Biochemist: One tyrosine stands out on this target's exposed β-sheet, an aromatic ring with a polar tip among arginines, lysines and greasy side chains. The target is bS6, a protein of the small ribosomal subunit, from the Bacteroidota/Chlorobiota group, and the binder is a small helical protein.
The target sequence is MLSKKFYESYVIFDGNLDDSAIEDLIKKYESLFSKNEIDVVNIVRIGRKRLAYEIKRKVNGFYVCFEINSPPGLITKLERAYILDENILRYLTIFVSAKTLAEKDEHFKHKAIMQAKFEDTKAKELKEELEKSAELEKTADNENNESESSKEKAL
The starting binder is MSAEEQEARRNRAYARMLVFELEAGKKPFEENPSEVERLRELYLEAARLAGVEPSEELIENALKSPEGARALADHQISMLRSWLEANQ

The two are predicted to dock like this:
């Protein structure tokens, strides 16, 4: 049984294709992966972008990254399928080592912790600002002689 | 996965592909002025992605000479690689 490795498989589809045709192509490759024991971890739809240089007289592409677990021996067959597909302008397949994956996982954990701390701090600051604003509204209402509309706004 | 994490993943994936394309592309800047304009447009997009103020001097130099255009392309690749390293 061959071990599977993690790859980032980038594909640029012809940008002149409409969204329905693009999704059909993505589904075609998902089916191809499934039939060949290639596990799809994630599909990153980068979207429509200007090409860095013209390819086959096209200036725009739809960029996709298939994040897959595949036996290494199947990568050549996958890339041959890309070559034969008239709708694919360019492709790039990158092997991602276990060390790199471990480093990215630790980085994401750290960012998640820092984001949670930042959001908690912002929530506390917003609460304090709201309390200050409520105190100012009470003072303003008192100074302007209270009215029904002023009380309704405070609700 | 949050919408912010999804956007970050898309931006990193695009930056990797853009570096690959810029390195793979032939840049006959001496021979085709429209290639310099495309390079400028990509630089402005890459700077926006990386949160960096674009350098008017680098853009102006790129328009003046092939050496300037090569310098802008190299700077753009270096900027994107640095951003990718910081945003893995």
């Amino acid at each position: 049984m061959l071990s599977k490795k993690f790859y980032e498989s980038y594909v640029i589809f012809d940008g002149n294709l409409d969204d329905s045709a693009i999704e059909d192509l993505i589904k075609k490759y998902e089916s191809l992966f499934s039939k060949n024991e290639i596990d799809v971890v994630n599909i990153v739809r980068i979207g429509r972008k200007r090409l860095a240089y013209e390819i086959k007289r096209k200036v725009n592409g739809f960029y996709v990254c298939f994040e897959i677990n595949s036996p290494p021996g199947l990568i050549t067959k996958l890339e041959r399928a890309y070559i034969l597909d008239e709708n694919i302008l360019r492709y790039l397949t990158i092997f991602v080592s276990a060390k790199t994956l471990a480093e990215k996982d630790e980085h994401f954990k750290h960012k998640a912790i820092m984001q949670a701390k930042f959001e908690d701090t912002k929530a506390k600051e917003l609460k304090e600002e709201l309390e200050k604003s409520a105190e100012l509204e009470k003072t303003a209402d008192n100074e302007n002689n209270e009215s029904e509309s002023s009380k309704e706004k405070a609700l | 996965m949050s919408a912010e994490e999804q956007e970050a993943r898309r931006n990193r994936a695009y930056a990797r592909m853009l570096v690959f394309e810029l390195e793979a592309g032939k840049k006959p800047f001496e021979e085709n002025p429209s290639e310099v304009e495309r390079l400028r447009e990509l630089y402005l997009e890459a700077a926006r992605l990386a949160g960096v103020e674009p350098s008017e001097e680098l853009i102006e130099n790129a328009l003046k000479s092939p050496e300037g255009a090569r310098a802008l392309a190299d700077h753009q690749i270096s900027m994107l690689r640095s951003w990718l390293e910081a945003n893995q």
That tyrosine is Y63. What meets it in the starting design?

Structural biologist: Helix 1 of the binder does. Its Y14, M17 and E21 all touch target Y63, and E21 also hydrogen-bonds to it. Nearby, binder F20 lies against target R90 and L92, while R10 and A13 cover I46. Helix 2 covers the target's R50–Y53 stretch: binder R38 rests on R50, A52 and Y53, E41 forms a salt bridge with R50, and L42 touches A52. All of this comes from modeled structures, as do the binding effects we'll discuss, and no experiment has tested any of it.

Biochemist: Start on helix 2, then. What does R38M+E41Y do to this first template?

Structural biologist: It is predicted to diminish binding, so the template stays. M38 keeps contact with target R50 but trades A52 and Y53 for V59. Y41 still lies against R50, without the salt bridge. The binder also shifts in its modeled position. Losing a negative charge beside an arginine may contribute, but the mutations came together and can't be separated.

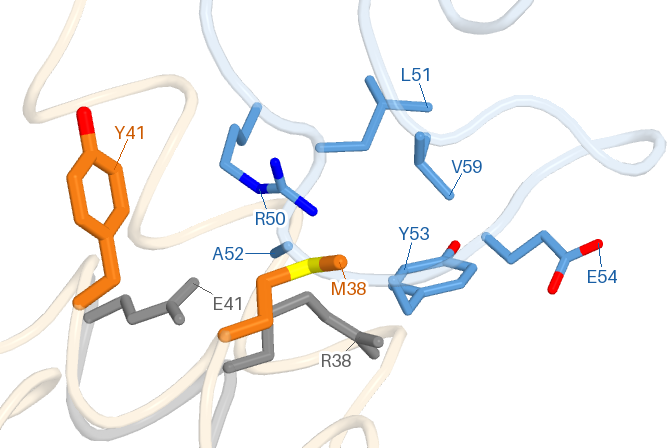
R38M+E41Y near target residues R50, A52, Y53 and V59, with the old side chains in gray, the new ones in orange and the target's residues in blue. In every panel, a dashed line is a polar contact in that particular model; the text goes by what most predictions agree on, which may be fewer bonds.

Biochemist: And R38S+E41D, at the same two positions?

Structural biologist: Predicted affinity is about the same, and the template is unchanged. S38 is small and only grazes R50, L51 and A52. D41 keeps the salt bridge with R50, as its charge allows. The binder shifts again, and other contacts appear: E21 hydrogen-bonds to the backbone of A52, F29 reaches A52, and E35 reaches Y53. These may offset what R38 gave up.

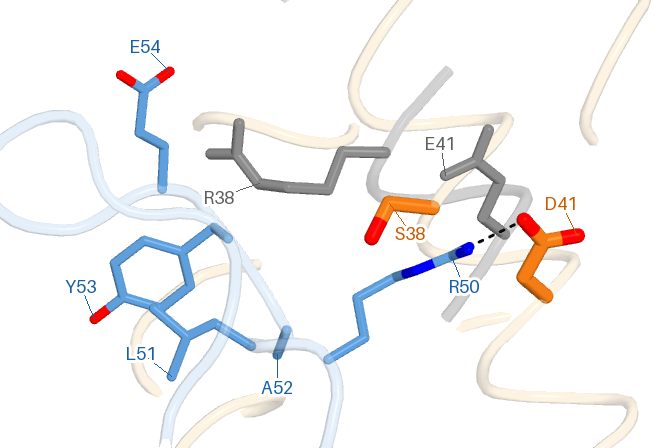
R38S+E41D near target residues R50, L51, A52 and Y53.

Biochemist: Next is L22I+A24Q, on helix 1. How does that fare?

Structural biologist: This pair is predicted to boost binding, and it becomes the new template. L22 had only a marginal contact with target A52, and I22 has no lasting one. A24 was just within reach of Y53 and R90, whereas Q24 settles against both, probably because it is longer. After a shift in position, E35 also gains Y53, while E45 loses its salt bridge with K49. Q24 has the clearer new contacts, but the pair was never split.

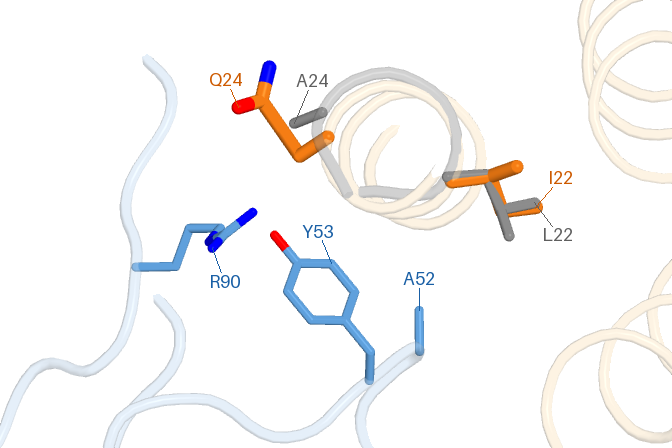
L22I+A24Q near target residues A52, Y53 and R90.

Biochemist: With I22 and Q24 in place, what about F29R+E41L?

Structural biologist: Predicted affinity is lower, so this one is dropped. F29 sat against target Y53, and R29 hardly reaches it. L41 still touches R50 but can't form the salt bridge, since it has no charge. P28 and E35 also lose Y53, and R16 loses a salt bridge with the target's E8. New contacts from M17 to R90 and from L42 to R50 don't make up the difference.

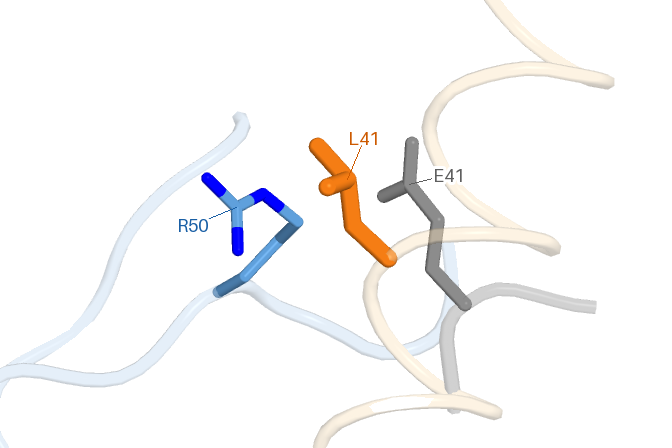
E41L near target residue R50.

Biochemist: Now F20I+Q88S, one mutation in helix 1 and one in the C-terminal loop?

Structural biologist: This is predicted to diminish binding greatly, and the template holds. F20 lay on target R90 and L92. I20 keeps L92 but loses R90, perhaps because it lacks the broad aromatic ring. M17 loses L92 as well. Q88 had only faint contact with K104, H107 and F108, and S88 has none that lasts. F20I changes the more substantial contact, though the pair doesn't prove it is to blame.

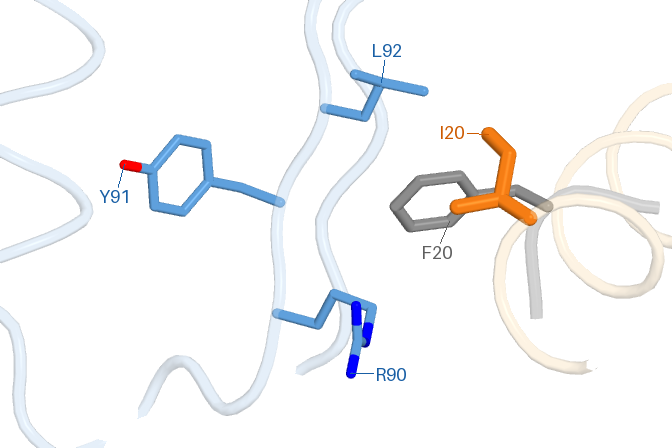
F20I near target residues R90, Y91 and L92.

Biochemist: What happens with Q24P+E41K?

Structural biologist: Binding is predicted to be far weaker, and the mutations are not kept. The model can't place this variant reliably, so there are no new contacts to interpret. In the template, Q24 touches target Y53 and R90, and E41 pairs with R50. K41 would put a positive charge where a negative one had met an arginine, a likely problem, but P24 may matter too.

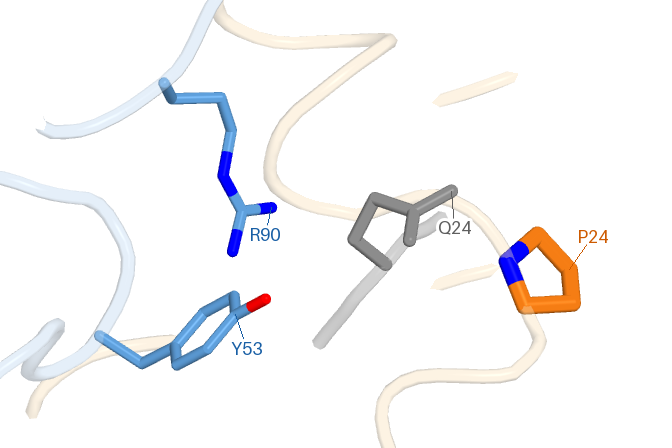
Q24P laid onto the earlier design's position, near target residues Y53 and R90.

Biochemist: R48E+E56P changes helices 2 and 3. Does either residue meet the target?

Structural biologist: The pair is predicted to boost binding and is carried forward, yet neither position has a lasting target contact before or after. The one listed change at the interface is a loss, the salt bridge between binder R16 and target E8. The contacts therefore don't explain the gain, and it can't be assigned to either mutation.

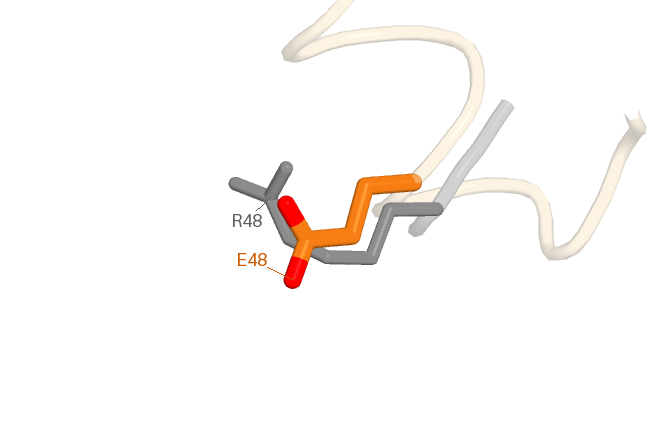
R48E, with no target residue close enough to be drawn.

Biochemist: On that template, what does M17F+F20E+L63D do?

Structural biologist: It is predicted to diminish binding sharply, so the template remains. M17 touched target Y10, I12, Y63 and L92. F17 keeps the first three and adds V11, but loses L92. E20 stays near L92 and loses F20's contact with R90. A charged side chain probably suits greasy L92 poorly. The binder's own L63 touches nothing on the target, and neither does D63. New polar contacts, including Q24 to R90, don't rescue the predicted result.

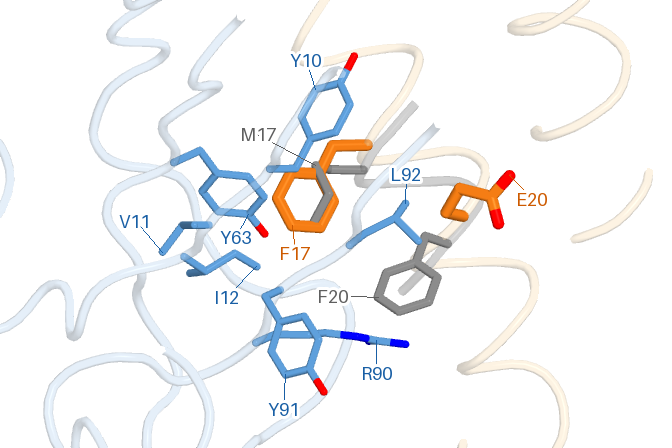
M17F+F20E near target residues Y10, I12, Y63, R90 and L92.

Biochemist: P28K+Q76L+S78A is next, with one mutation at the end of helix 1 and two in helix 4. How does it compare?

Structural biologist: Predicted affinity is higher, and all three mutations join the template. K28 rests against target Y53, just as P28 did. Positions 76 and 78 have no lasting target contact before or after, and Q24 even loses its contact with Y53. Nothing at the interface accounts for the improvement, so no single mutation earns the credit.

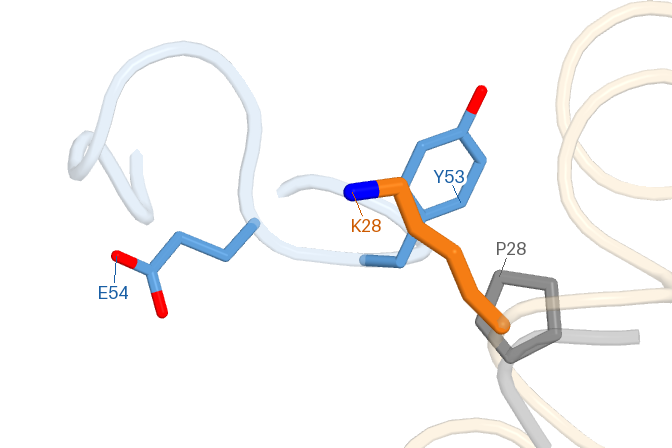
P28K near target residues Y53 and E54.

Biochemist: Back to helix 2, with E41A+L42V?

Structural biologist: No real change is predicted, and the template stays. A41 touches R50 but loses the salt bridge. V42, smaller than leucine, only skims R50, L51 and A52. R38, which in this template hydrogen-bonds to the backbone of R50 and L51, gives up those bonds and moves against Y53, while Q24 regains Y53. Those new contacts may compensate. The salt bridge, at least, doesn't look indispensable here.

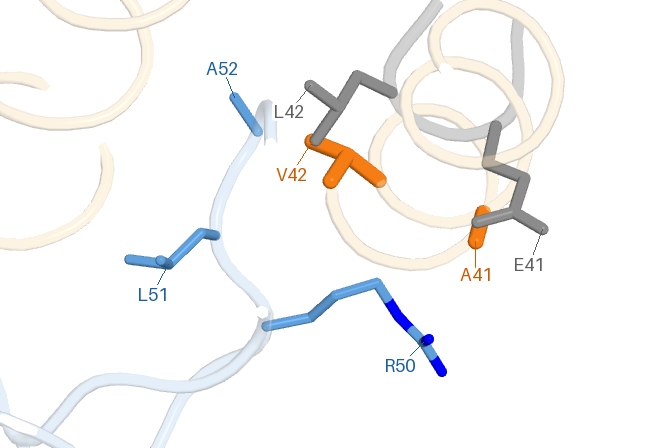
E41A+L42V near target residues R50, L51 and A52.

Biochemist: And R38F+L42R?

Structural biologist: Binding is predicted to drop greatly, so neither mutation is kept. F38 covers R50, L51 and A52 but can't make the side-chain hydrogen bonds that R38 made to the backbone. R42 trades L42's contact with A52 for a slight one with R50, another positive charge, which is a plausible weakness. E21 also loses I12, and F29 loses Y53.

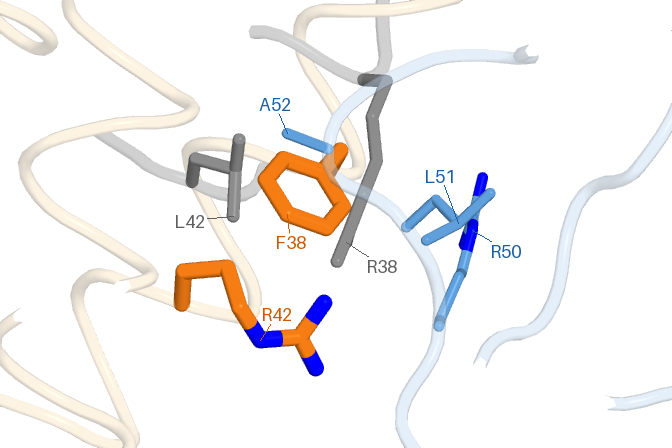
R38F+L42R near target residues R50, L51 and A52.

Biochemist: R16E+E21D+E41K changes three charged residues. What is the outcome?

Structural biologist: The triple mutation is predicted to diminish binding greatly, and the template is unchanged. R16 lay on target Y10 and I94, which E16 only brushes. D21 keeps the hydrogen bond to Y63 and gains a salt bridge with R90, but loses I12 and A52, perhaps because it is shorter. K41 now sits beside R50 with the same charge. R38 loses its hydrogen bonds to the target backbone too. The individual costs can't be separated.

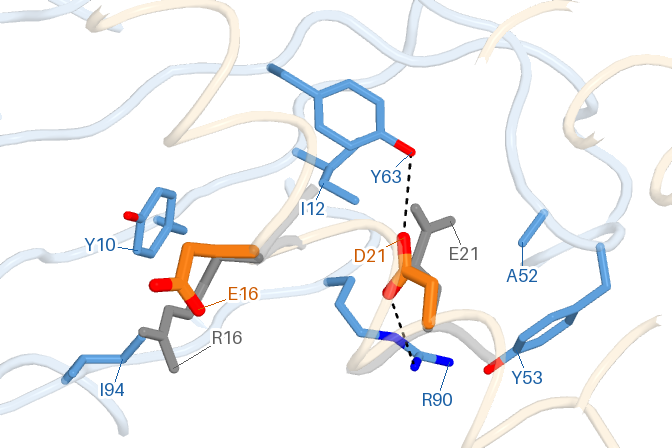
R16E+E21D near target residues Y10, I12, A52, Y63, R90 and I94.

Biochemist: What about R10L+R38M?

Structural biologist: Predicted affinity is much lower, and the template stands. L10 keeps I46 and swaps R45 for V44. M38 touches R50, Y53 and V59 but loses A52 and the backbone hydrogen bonds, which its side chain is not polar enough to replace. M38 also sat in a weaker-predicted pair in the first step. Still, the contacts don't show which mutation costs more here.

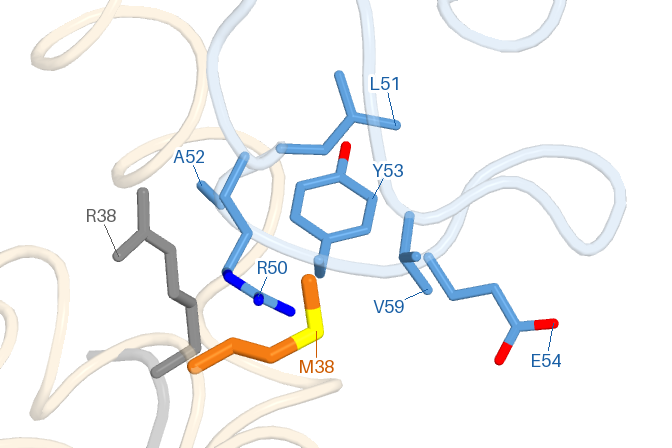
R38M near target residues R50, A52, Y53 and V59.

Biochemist: Then R9N+F20E+E21Y, all on helix 1?

Structural biologist: This is predicted to diminish binding greatly and is set aside. Again the model gives no trustworthy placement, so the new contacts can't be read. In the template, R9 lightly meets N42, V44 and E67, F20 covers R90 and L92, and E21 touches I12, A52 and Y63 and hydrogen-bonds to Y63 and to the backbone of A52. Replacing greasy F20 with a charged residue is a likely weakness, but not an isolated one.

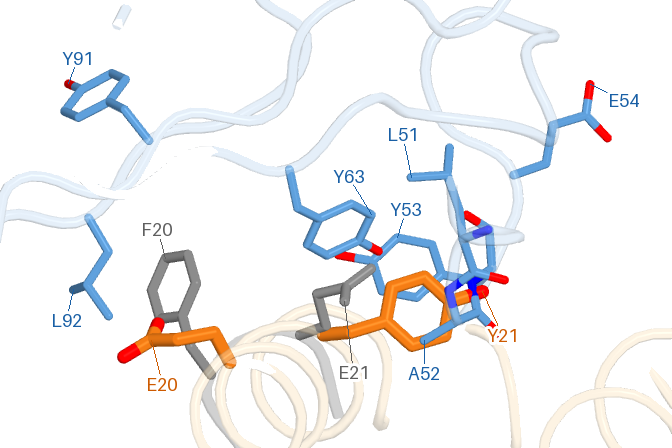
F20E+E21Y laid onto the earlier design's position, near target residues A52, Y53, Y63 and L92.

Biochemist: E21Y+R38V keeps F20. Does that help?

Structural biologist: No, binding is still predicted to be far weaker, and the template is retained. Yet Y21 looks well connected: it keeps E21's contacts and hydrogen bonds, and adds Y53 and I55. V38 holds R50 and A52 but can't hydrogen-bond through its side chain. That loss may hurt, although E41A+L42V lost the same bonds without a predicted penalty. F20 also loses R90. The contacts leave the size of the drop unexplained.

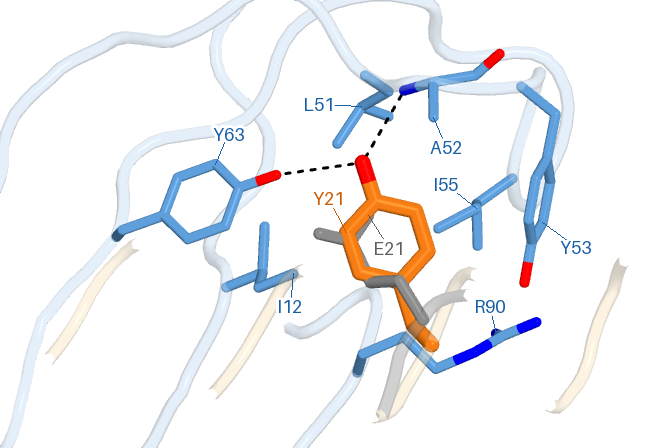
E21Y near target residues I12, A52, Y53, I55 and Y63.

Biochemist: And E21F+R38W?

Structural biologist: This pair, too, is predicted to diminish binding greatly, so the template is kept. F21 touches I12 and R90 but loses A52, Y63 and both hydrogen bonds, as expected for a side chain with no polar group. W38 meets R50 and V59, without R38's backbone bonds or its contact with A52. M17 loses L92, and F20 loses R90. A regained salt bridge from E45 to K49 doesn't offset this.

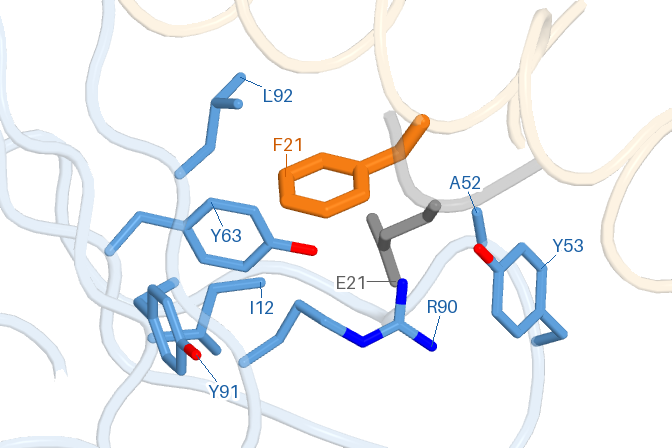
E21F near target residues I12, A52, Y63, R90 and L92.

Biochemist: Which design ends up on top?

Structural biologist: The template formed with P28K+Q76L+S78A, which also carries L22I+A24Q and R48E+E56P. Its predicted affinity is far higher than the starting design's.
The final sequence is MSAEEQEARRNRAYARMLVFEIEQGKKKFEENPSEVERLRELYLEAAELAGVEPSPELIENALKSPEGARALADHLIAMLRSWLEANQ

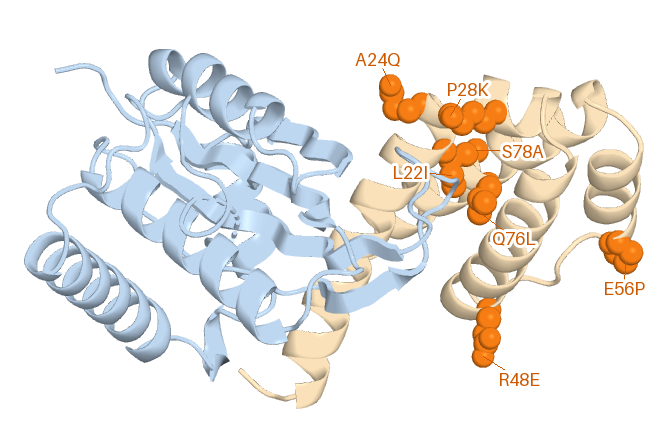
The whole final complex, with the target in pale blue, the binder in pale orange and the side chains that differ from the start as orange spheres.

Biochemist: So what does this target want from a binder?

Structural biologist: The predictions favor a greasy ridge on helix 1, with M17 over Y10, I12, Y63 and L92, and an aromatic at position 20 over R90 and L92. Every set that replaced F20 fared far worse, though always with other mutations present. Position 21 favors glutamate, which combines contact with I12, A52 and Y63 with hydrogen bonding. Aspartate, tyrosine and phenylalanine all appeared in much weaker sets, again never alone.

On helix 2, arginine at 38 is the safest choice. Serine was tolerated beside D41, while the greasy replacements all came in weaker combinations. Position 41 faces R50, so avoid lysine there. An acid fits well, though alanine was tolerated alongside V42. Position 42 suits a modest greasy residue, and arginine there is a risk.

Finally, don't judge by contacts alone. Some predicted gains came with mutations far from the target, and some well-connected variants were still predicted to bind poorly.